Side-chain choices for a nanobody against a fungal prolyl isomerase

This site on a fungal peptidyl-prolyl cis-trans isomerase poses a mixed chemical problem: a pocket of nonpolar residues and histidines lies among charged and polar side chains. A binder has to make up for the water it displaces from both kinds of surface.

Target sequence: MDLPENWVIRHSRTYNKDYYFNTVTKESRWDAPIPPNDVERVRASHLLVKSKDSRRPSSWREEHITRTKEEALEILKEYQHKIESGQETLSALATHFSDCSSAKRGGDLGYFERGQMQKPFEDATFALQVGELSKPVWTDSGVHLILRTA

Starting nanobody: QVQLVESGGGLVQAGGSLRLSCAASGLSADNAIVAWFRRAPGKEREFVAAIVTLIDSTYYADSVKGRFTISRDHAKNTVSLQMNSLRPEDTAVYYCAATQSVIDFDPGIEGDYSYWGQGTRVTVSA

Predicted starting complex, target first:
Amino acid sequence: MDLPENWVIRHSRTYNKDYYFNTVTKESRWDAPIPPNDVERVRASHLLVKSKDSRRPSSWREEHITRTKEEALEILKEYQHKIESGQETLSALATHFSDCSSAKRGGDLGYFERGQMQKPFEDATFALQVGELSKPVWTDSGVHLILRTA
Amino acid sequence: QVQLVESGGGLVQAGGSLRLSCAASGLSADNAIVAWFRRAPGKEREFVAAIVTLIDSTYYADSVKGRFTISRDHAKNTVSLQMNSLRPEDTAVYYCAATQSVIDFDPGIEGDYSYWGQGTRVTVSA
């Protein structure tokens, strides 16, 4: 993470500790000068299809999920095709078919920062442009389609 | 650092009401799930109610549906549990719990919650 403009890190020999220094104002601080809202955030919706190998192979739709990973991926690719062809929206499909409780919200996960989601999900989402649909993304939870909405 | 502080516990007669509050600090208001769990004497901790703060979507254990209401005060960043028609079996320590990890979330599973309060004691006398 880069420091705000004109801030650099320097070392205090007296305290044997790094500190932050503004090269223009000459201000020194022991803590980062970065405003709390400097962190990059994204908003996304998703549709999750679980398999028997998912970390929790159950959902509001199905108490005991028995489908294989291969079957889950095939199901997700059918949804991907419908969304990409304009037949359906991710929100509509997620409401009815997502194995995540976010189905109640059309798959909407709200805003999040790095460090808040499973890493493969995070990396895929932050690589999307707003309005872009991901390819299938695997996590310990199953396989996802991700739509970045902000 | 997230801190959850419960308040509002106490002694009440059966049929009465109590309102519990959970004050959160350090928790993002836009993307969190906040829940109440309870532990009765000699029993394991069990789910009571949860709210998804983005859209105020609520979840309830069957044993409390129609009697308890979970709600959020956006201005104060607090979550409340209104408990009506209380019964002796509602006697427990009530814990506030929260998480910002909303993928593959089950509101009834305590292991899905990252942050926990110290608990507030509710006693319902016959």

All structures and effects described here come from computation, and none was measured in an experiment. Residues are numbered sequentially along each chain, without an antibody numbering scheme. Each candidate makes one replacement in the reference, the best design so far, which at first is the starting nanobody.

1. What does S to R at position 101, in CDR3, do? Result: Predicted affinity is about the same. The serine only grazes target Q116, whereas the arginine forms a salt bridge with target D140 and a hydrogen bond with target S141. It also lies against target R55, and repulsion between these like charges may cancel the gains.

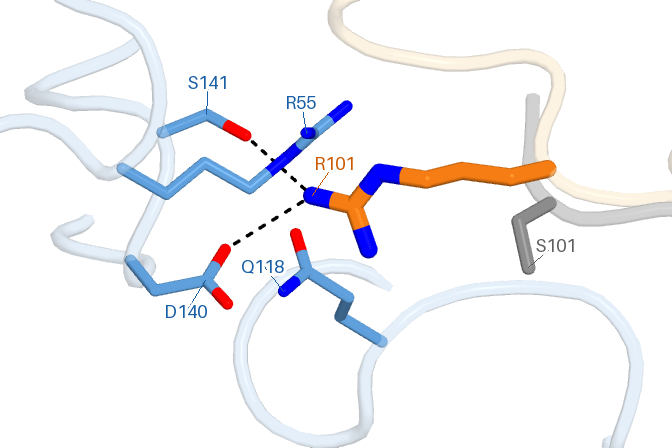
S to R at position 101, with the old side chain gray, the new one orange, and target R55, Q118, D140 and S141 blue. Throughout, dashed lines are the polar contacts of just the one model drawn; a bond that most other predictions lack is treated as absent in the text.

2. How does F to S at position 105, in CDR3, fare? Result: Predicted affinity decreases. The phenylalanine's backbone hydrogen-bonds to target S101, and the candidate cannot be placed reliably on the target. Serine has the same backbone groups, so that contact does not explain the loss; the ring may help shape the loop.

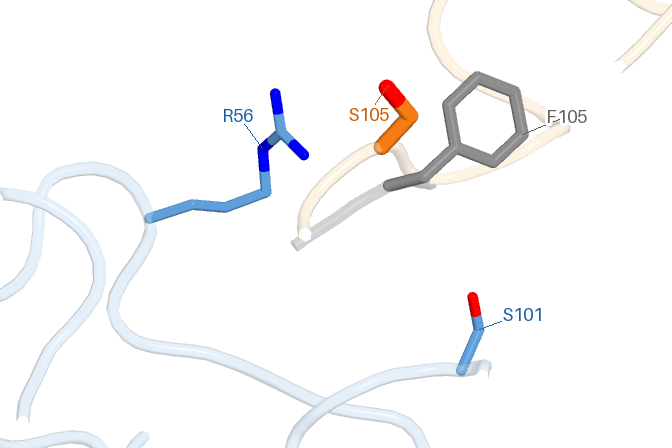
F to S at position 105, overlaid on the reference pose beside target R56 and S101.

3. What follows from V to P at position 102, in CDR3? Result: There is little change in predicted affinity. Valine rests against target L109, while proline hardly reaches it, suggesting that this contact contributes little.

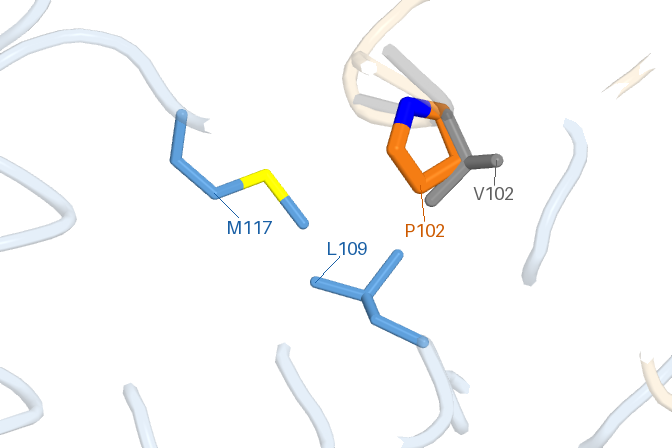
V to P at position 102, with target L109 and M117.

4. What about D to R at position 112, in CDR3? Result: The replacement decreases predicted affinity. Aspartate forms salt bridges with target R55 and R56, and with arginine no dependable pose emerges. Reversing the charge probably turns attraction into repulsion.

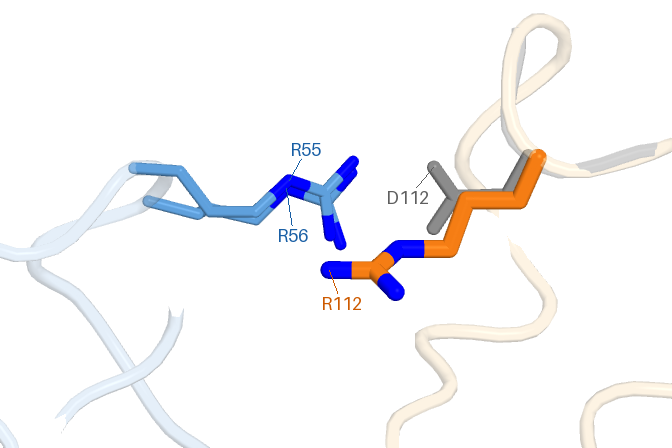
D to R at position 112, overlaid on the reference pose beside target R55 and R56.

5. What is the effect of D to L at position 104, in CDR3? Result: Predicted affinity decreases. The aspartate pairs with target K50 and R55, touches target L48, and hydrogen-bonds to target S141 and, through its backbone, target R56. The candidate's placement is uncertain, but a leucine side chain offers neither charge nor hydrogen bonds, a likely cause of the loss.

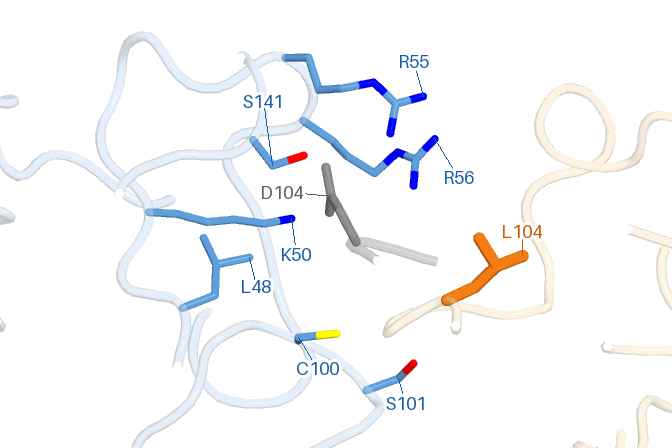
D to L at position 104, overlaid on the reference pose near target L48, K50, R55, R56 and S141.

6. How does D to L at position 106, in CDR3, compare? Result: Predicted affinity holds roughly steady. Leucine lies against target R56, which the aspartate only brushes, and the nanobody shifts. The added packing may simply offset a lost, longer-range charge attraction.

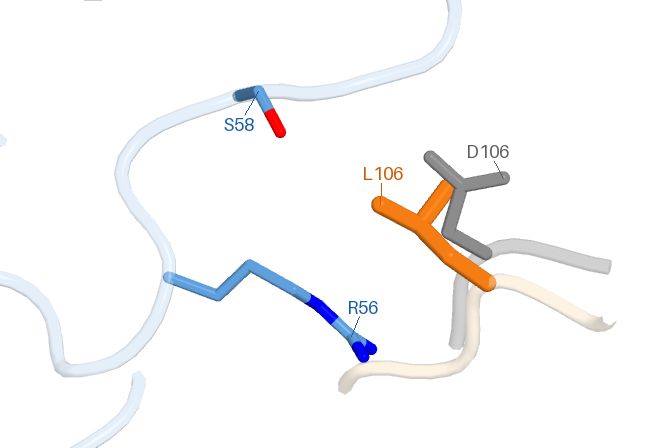
D to L at position 106, with target R56 and S58.

7. What does V to E at position 52, in CDR2, do? Result: Predicted affinity increases greatly, and this candidate becomes the reference. Valine scarcely reaches target R105, while the longer, negatively charged glutamate forms a salt bridge with it, probably the main source of the gain. Elsewhere, binder L54 meets target R105, binder Y59 hydrogen-bonds to target K104, and binder Q100 meets target Q116. Binder F105 loses its backbone bond to target S101.

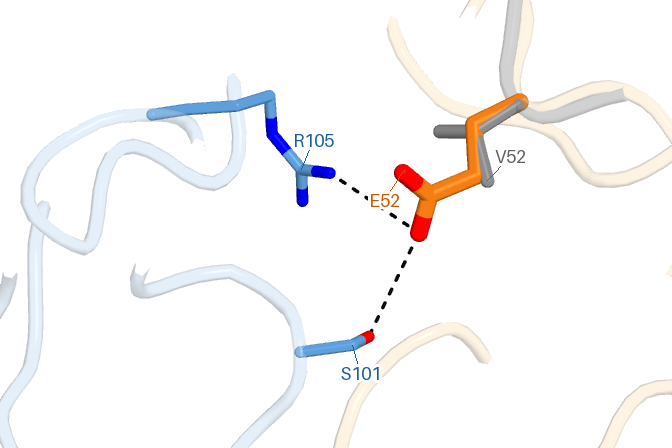
V to E at position 52, with target S101 and R105.

8. What happens with D to T at position 104? Result: Predicted affinity decreases sharply. The salt bridges to target K50 and R55 and the hydrogen bond to target S141 disappear, and threonine keeps no lasting contact. The nanobody shifts, rearranging its CDR2 contacts too. A small polar side chain apparently cannot stand in for the negative charge.

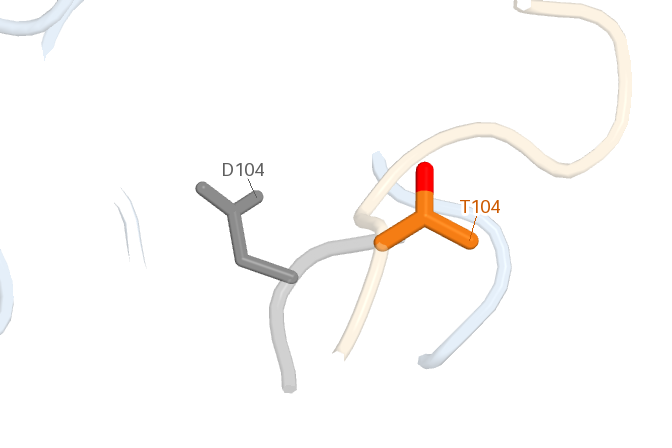
D to T at position 104, with no target residue near enough to be drawn.

9. How does L to V at position 54, in CDR2, fare? Result: There is a decrease in predicted affinity. Leucine spans target R105, D108 and G110, but valine retains only the first of these, probably because it is too short.

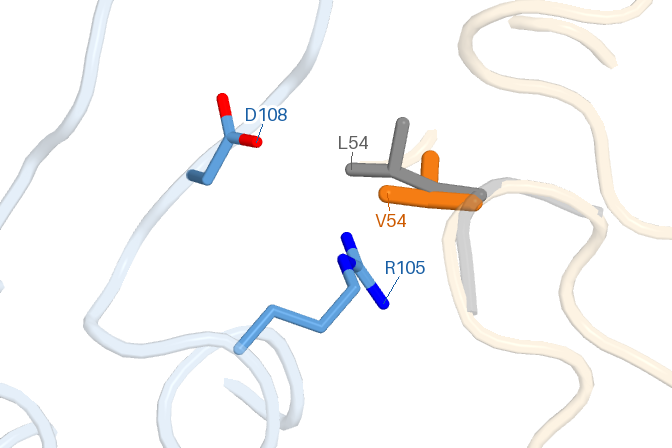
L to V at position 54, with target R105 and D108.

10. What comes of I to W at position 103, in CDR3? Result: A large decrease in predicted affinity follows. Isoleucine sits in the pocket formed by target H46, L109, M117 and F121. Tryptophan keeps those partners and adds target Q118, H144 and a hydrogen bond to target S141. However, the nanobody moves: binder Y59 loses its bond to target K104, and binder Q100 and S101 lose contacts with target Q116. The bulky ring seems to fit only at the expense of the surrounding interface.

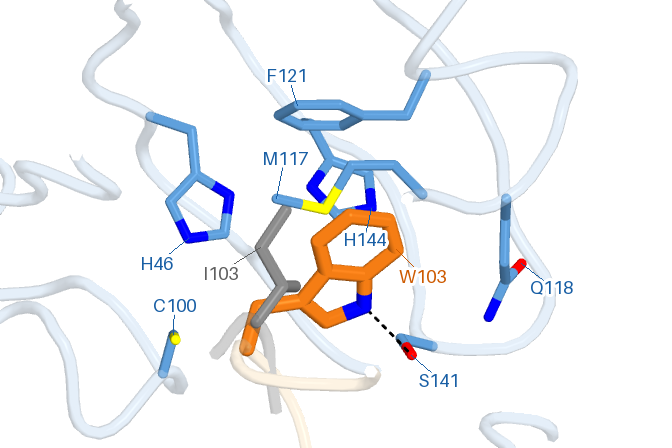
I to W at position 103, among target H46, M117, Q118, F121, S141 and H144.

11. What does D to L at position 104 do now that the binder carries E52? Result: Predicted affinity decreases greatly. The aspartate's links to target K50, R55, R56 and S141 give way to a complex that cannot be modelled with confidence. The salt bridge in CDR2 evidently does not compensate for removing this charge.

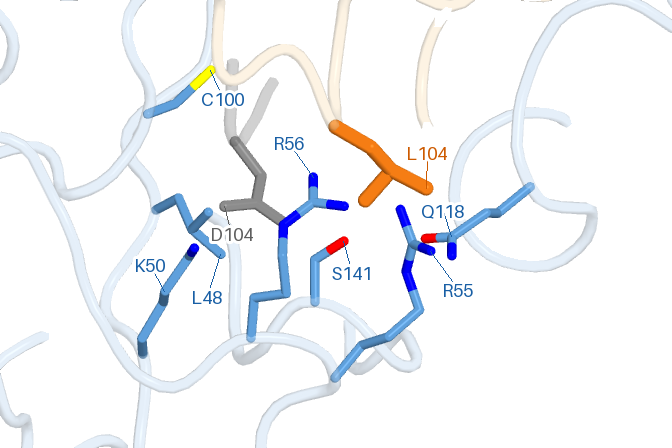
D to L at position 104, with target L48, K50, R55, R56 and S141.

12. What about I to F at position 103? Result: Predicted affinity decreases. Phenylalanine touches the same pocket residues as isoleucine, plus target Q118 and H144. With both aromatic replacements scoring below isoleucine despite extra contacts, the pocket appears to suit a compact, branched side chain.

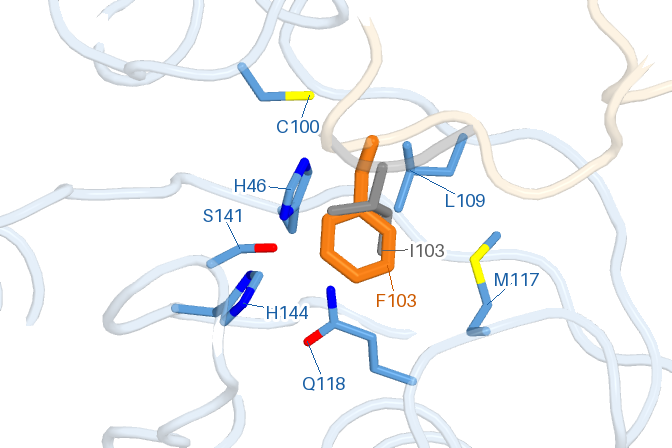
I to F at position 103, among target H46, L109, M117, Q118 and H144.

13. How does L to I at position 54 compare? Result: Predicted affinity is essentially unchanged. Isoleucine stays against target R105 and trades target D108 and G110 for target L109. Taken with the valine candidate, this suggests that size matters more here than branching.

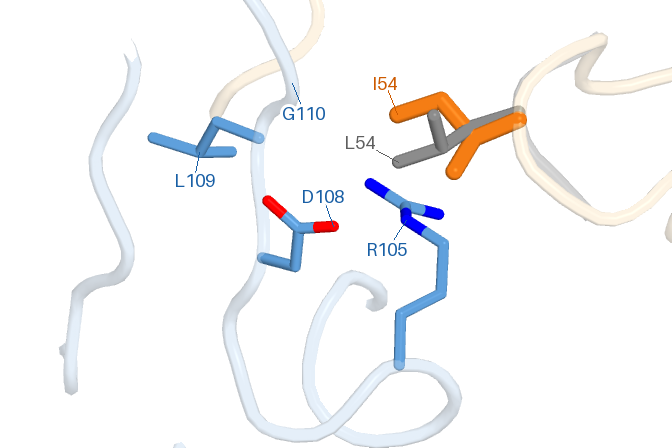
L to I at position 54, with target R105, D108, L109 and G110.

14. What is the effect of S to T at position 28, in CDR1? Result: Predicted affinity increases, making this the new reference. Serine only skims target R41, whereas threonine bonds to it through the backbone and also hydrogen-bonds to target E113 and Q116. As the pose shifts, binder A29 settles against target F112, and binder D30 gains contact with target G110 and a backbone bond with target Y111. Binder L54 leaves target G110, and binder Y59 loses its bond to target K104. Threonine's extra methyl group may favor a loop shape that brings CDR1 closer.

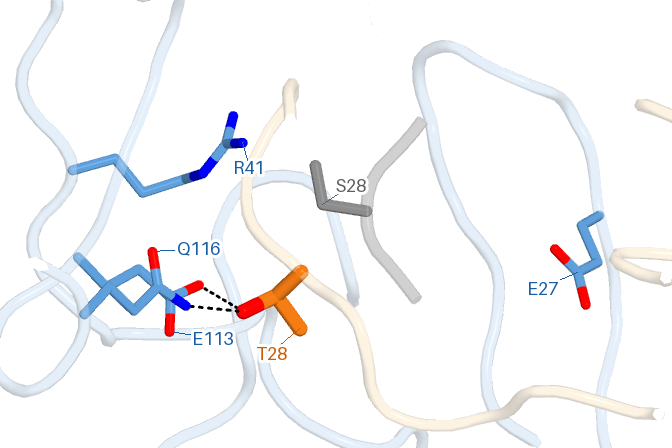
S to T at position 28, with target E27, R41, E113 and Q116.

15. What happens with I to D at position 55, in CDR2? Result: The replacement increases predicted affinity and is carried forward in the reference. Isoleucine leans on target K104, while aspartate lies against target R105 and forms a salt bridge with it. Binder E52 also gains a salt bridge to target K104. Two acidic side chains now face two basic ones on a target helix, which plausibly explains the gain.

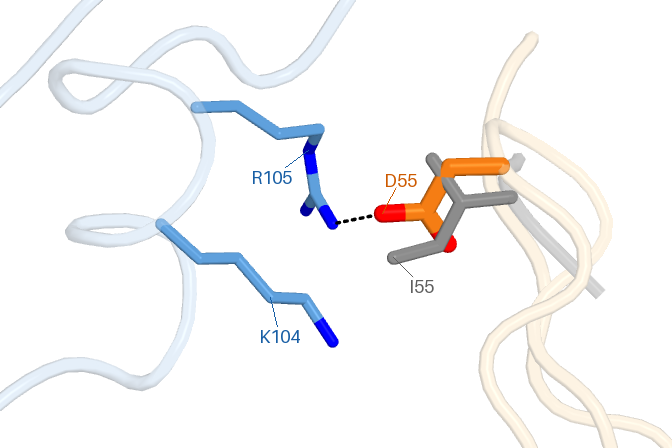
I to D at position 55, with target K104 and R105.

16. How does S to N at position 101 fare? Result: Predicted affinity hardly moves. Both residues make the same backbone hydrogen bond with target Q116, and asparagine's added contact with target M117 seems to be worth little.

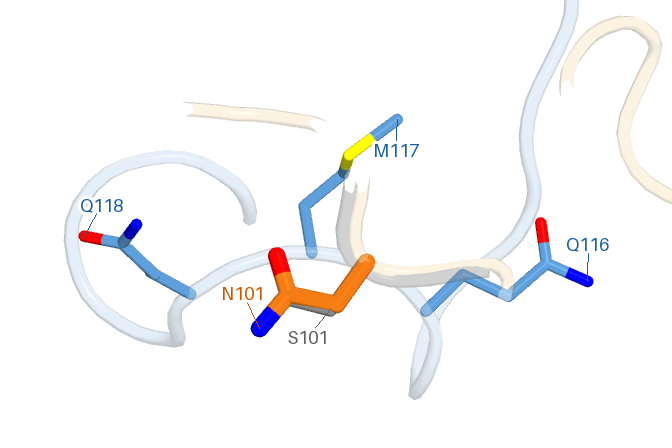
S to N at position 101, with target Q116, M117 and Q118.

17. What does V to P at position 102 do in the current reference? Result: Predicted affinity stays about level. Valine touches target M117, while proline has no consistent partner. Neighboring binder S101 exchanges its backbone bond to target Q116 for packing against target Q116 and M117, and binder A29 leaves target F112. These changes appear to balance.

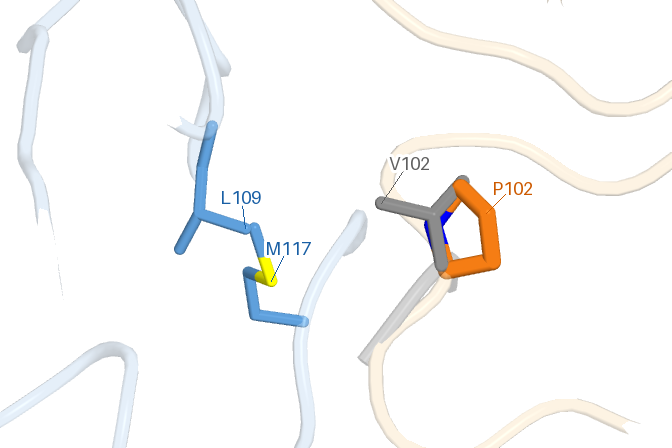
V to P at position 102, beside target L109 and M117.

18. What follows from D to I at position 30, in CDR1? Result: Predicted affinity decreases steeply. Aspartate forms a salt bridge with target R41, lies against target G110 and Y111, and hydrogen-bonds to the latter's backbone. Isoleucine touches only target Q116. Binder T28 loses its bonds to target R41 and E113, and binder A29 leaves target F112. New contacts from binder N31, L54 and D104 do not make up the difference, suggesting that the aspartate holds CDR1 in place.

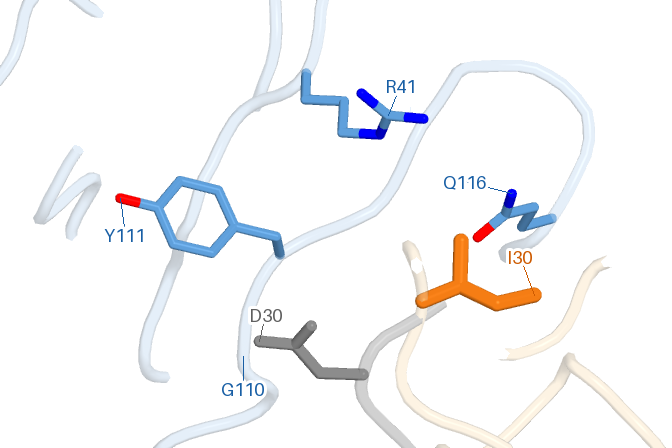
D to I at position 30, with target R41, G110, Y111 and Q116.

The best design overall is candidate 15, which carries S to T at position 28, V to E at position 52 and I to D at position 55. Its predicted affinity is far above that of the starting nanobody, and its interface is modelled with confidence.

Final sequence: QVQLVESGGGLVQAGGSLRLSCAASGLTADNAIVAWFRRAPGKEREFVAAIETLDDSTYYADSVKGRFTISRDHAKNTVSLQMNSLRPEDTAVYYCAATQSVIDFDPGIEGDYSYWGQGTRVTVSA

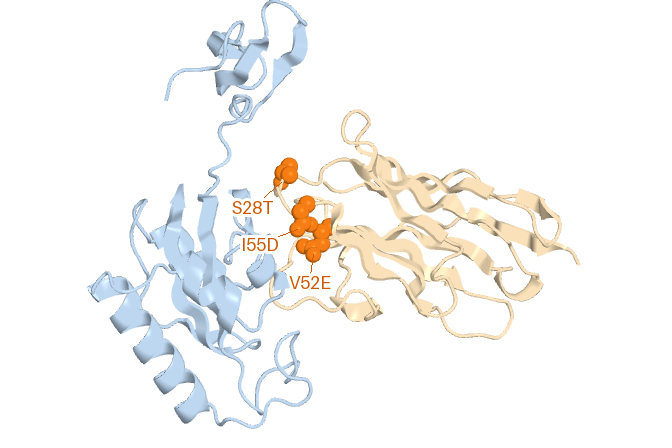
The final complex, with the target pale blue, the nanobody pale orange, and side chains that differ from the start as orange spheres.

Against this target, the predictions favor a compact nonpolar anchor surrounded by well-placed acids. Binder I103 occupies the pocket of target H46, L109, M117 and F121. Binder D104 and D112 address the basic patch of target K50, R55 and R56, while binder E52 and D55 complement target K104 and R105. In CDR1, binder D30 pairs with target R41, and binder T28 hydrogen-bonds to target E113 and Q116.

The predictions also favor leucine or isoleucine over valine at binder position 54, and phenylalanine over serine at 105. Binder positions 101, 102 and 106 tolerate the replacements tried. The changes to avoid are aromatic rings at binder position 103, loss of the acid at 30 or 104, and a positive charge at 112.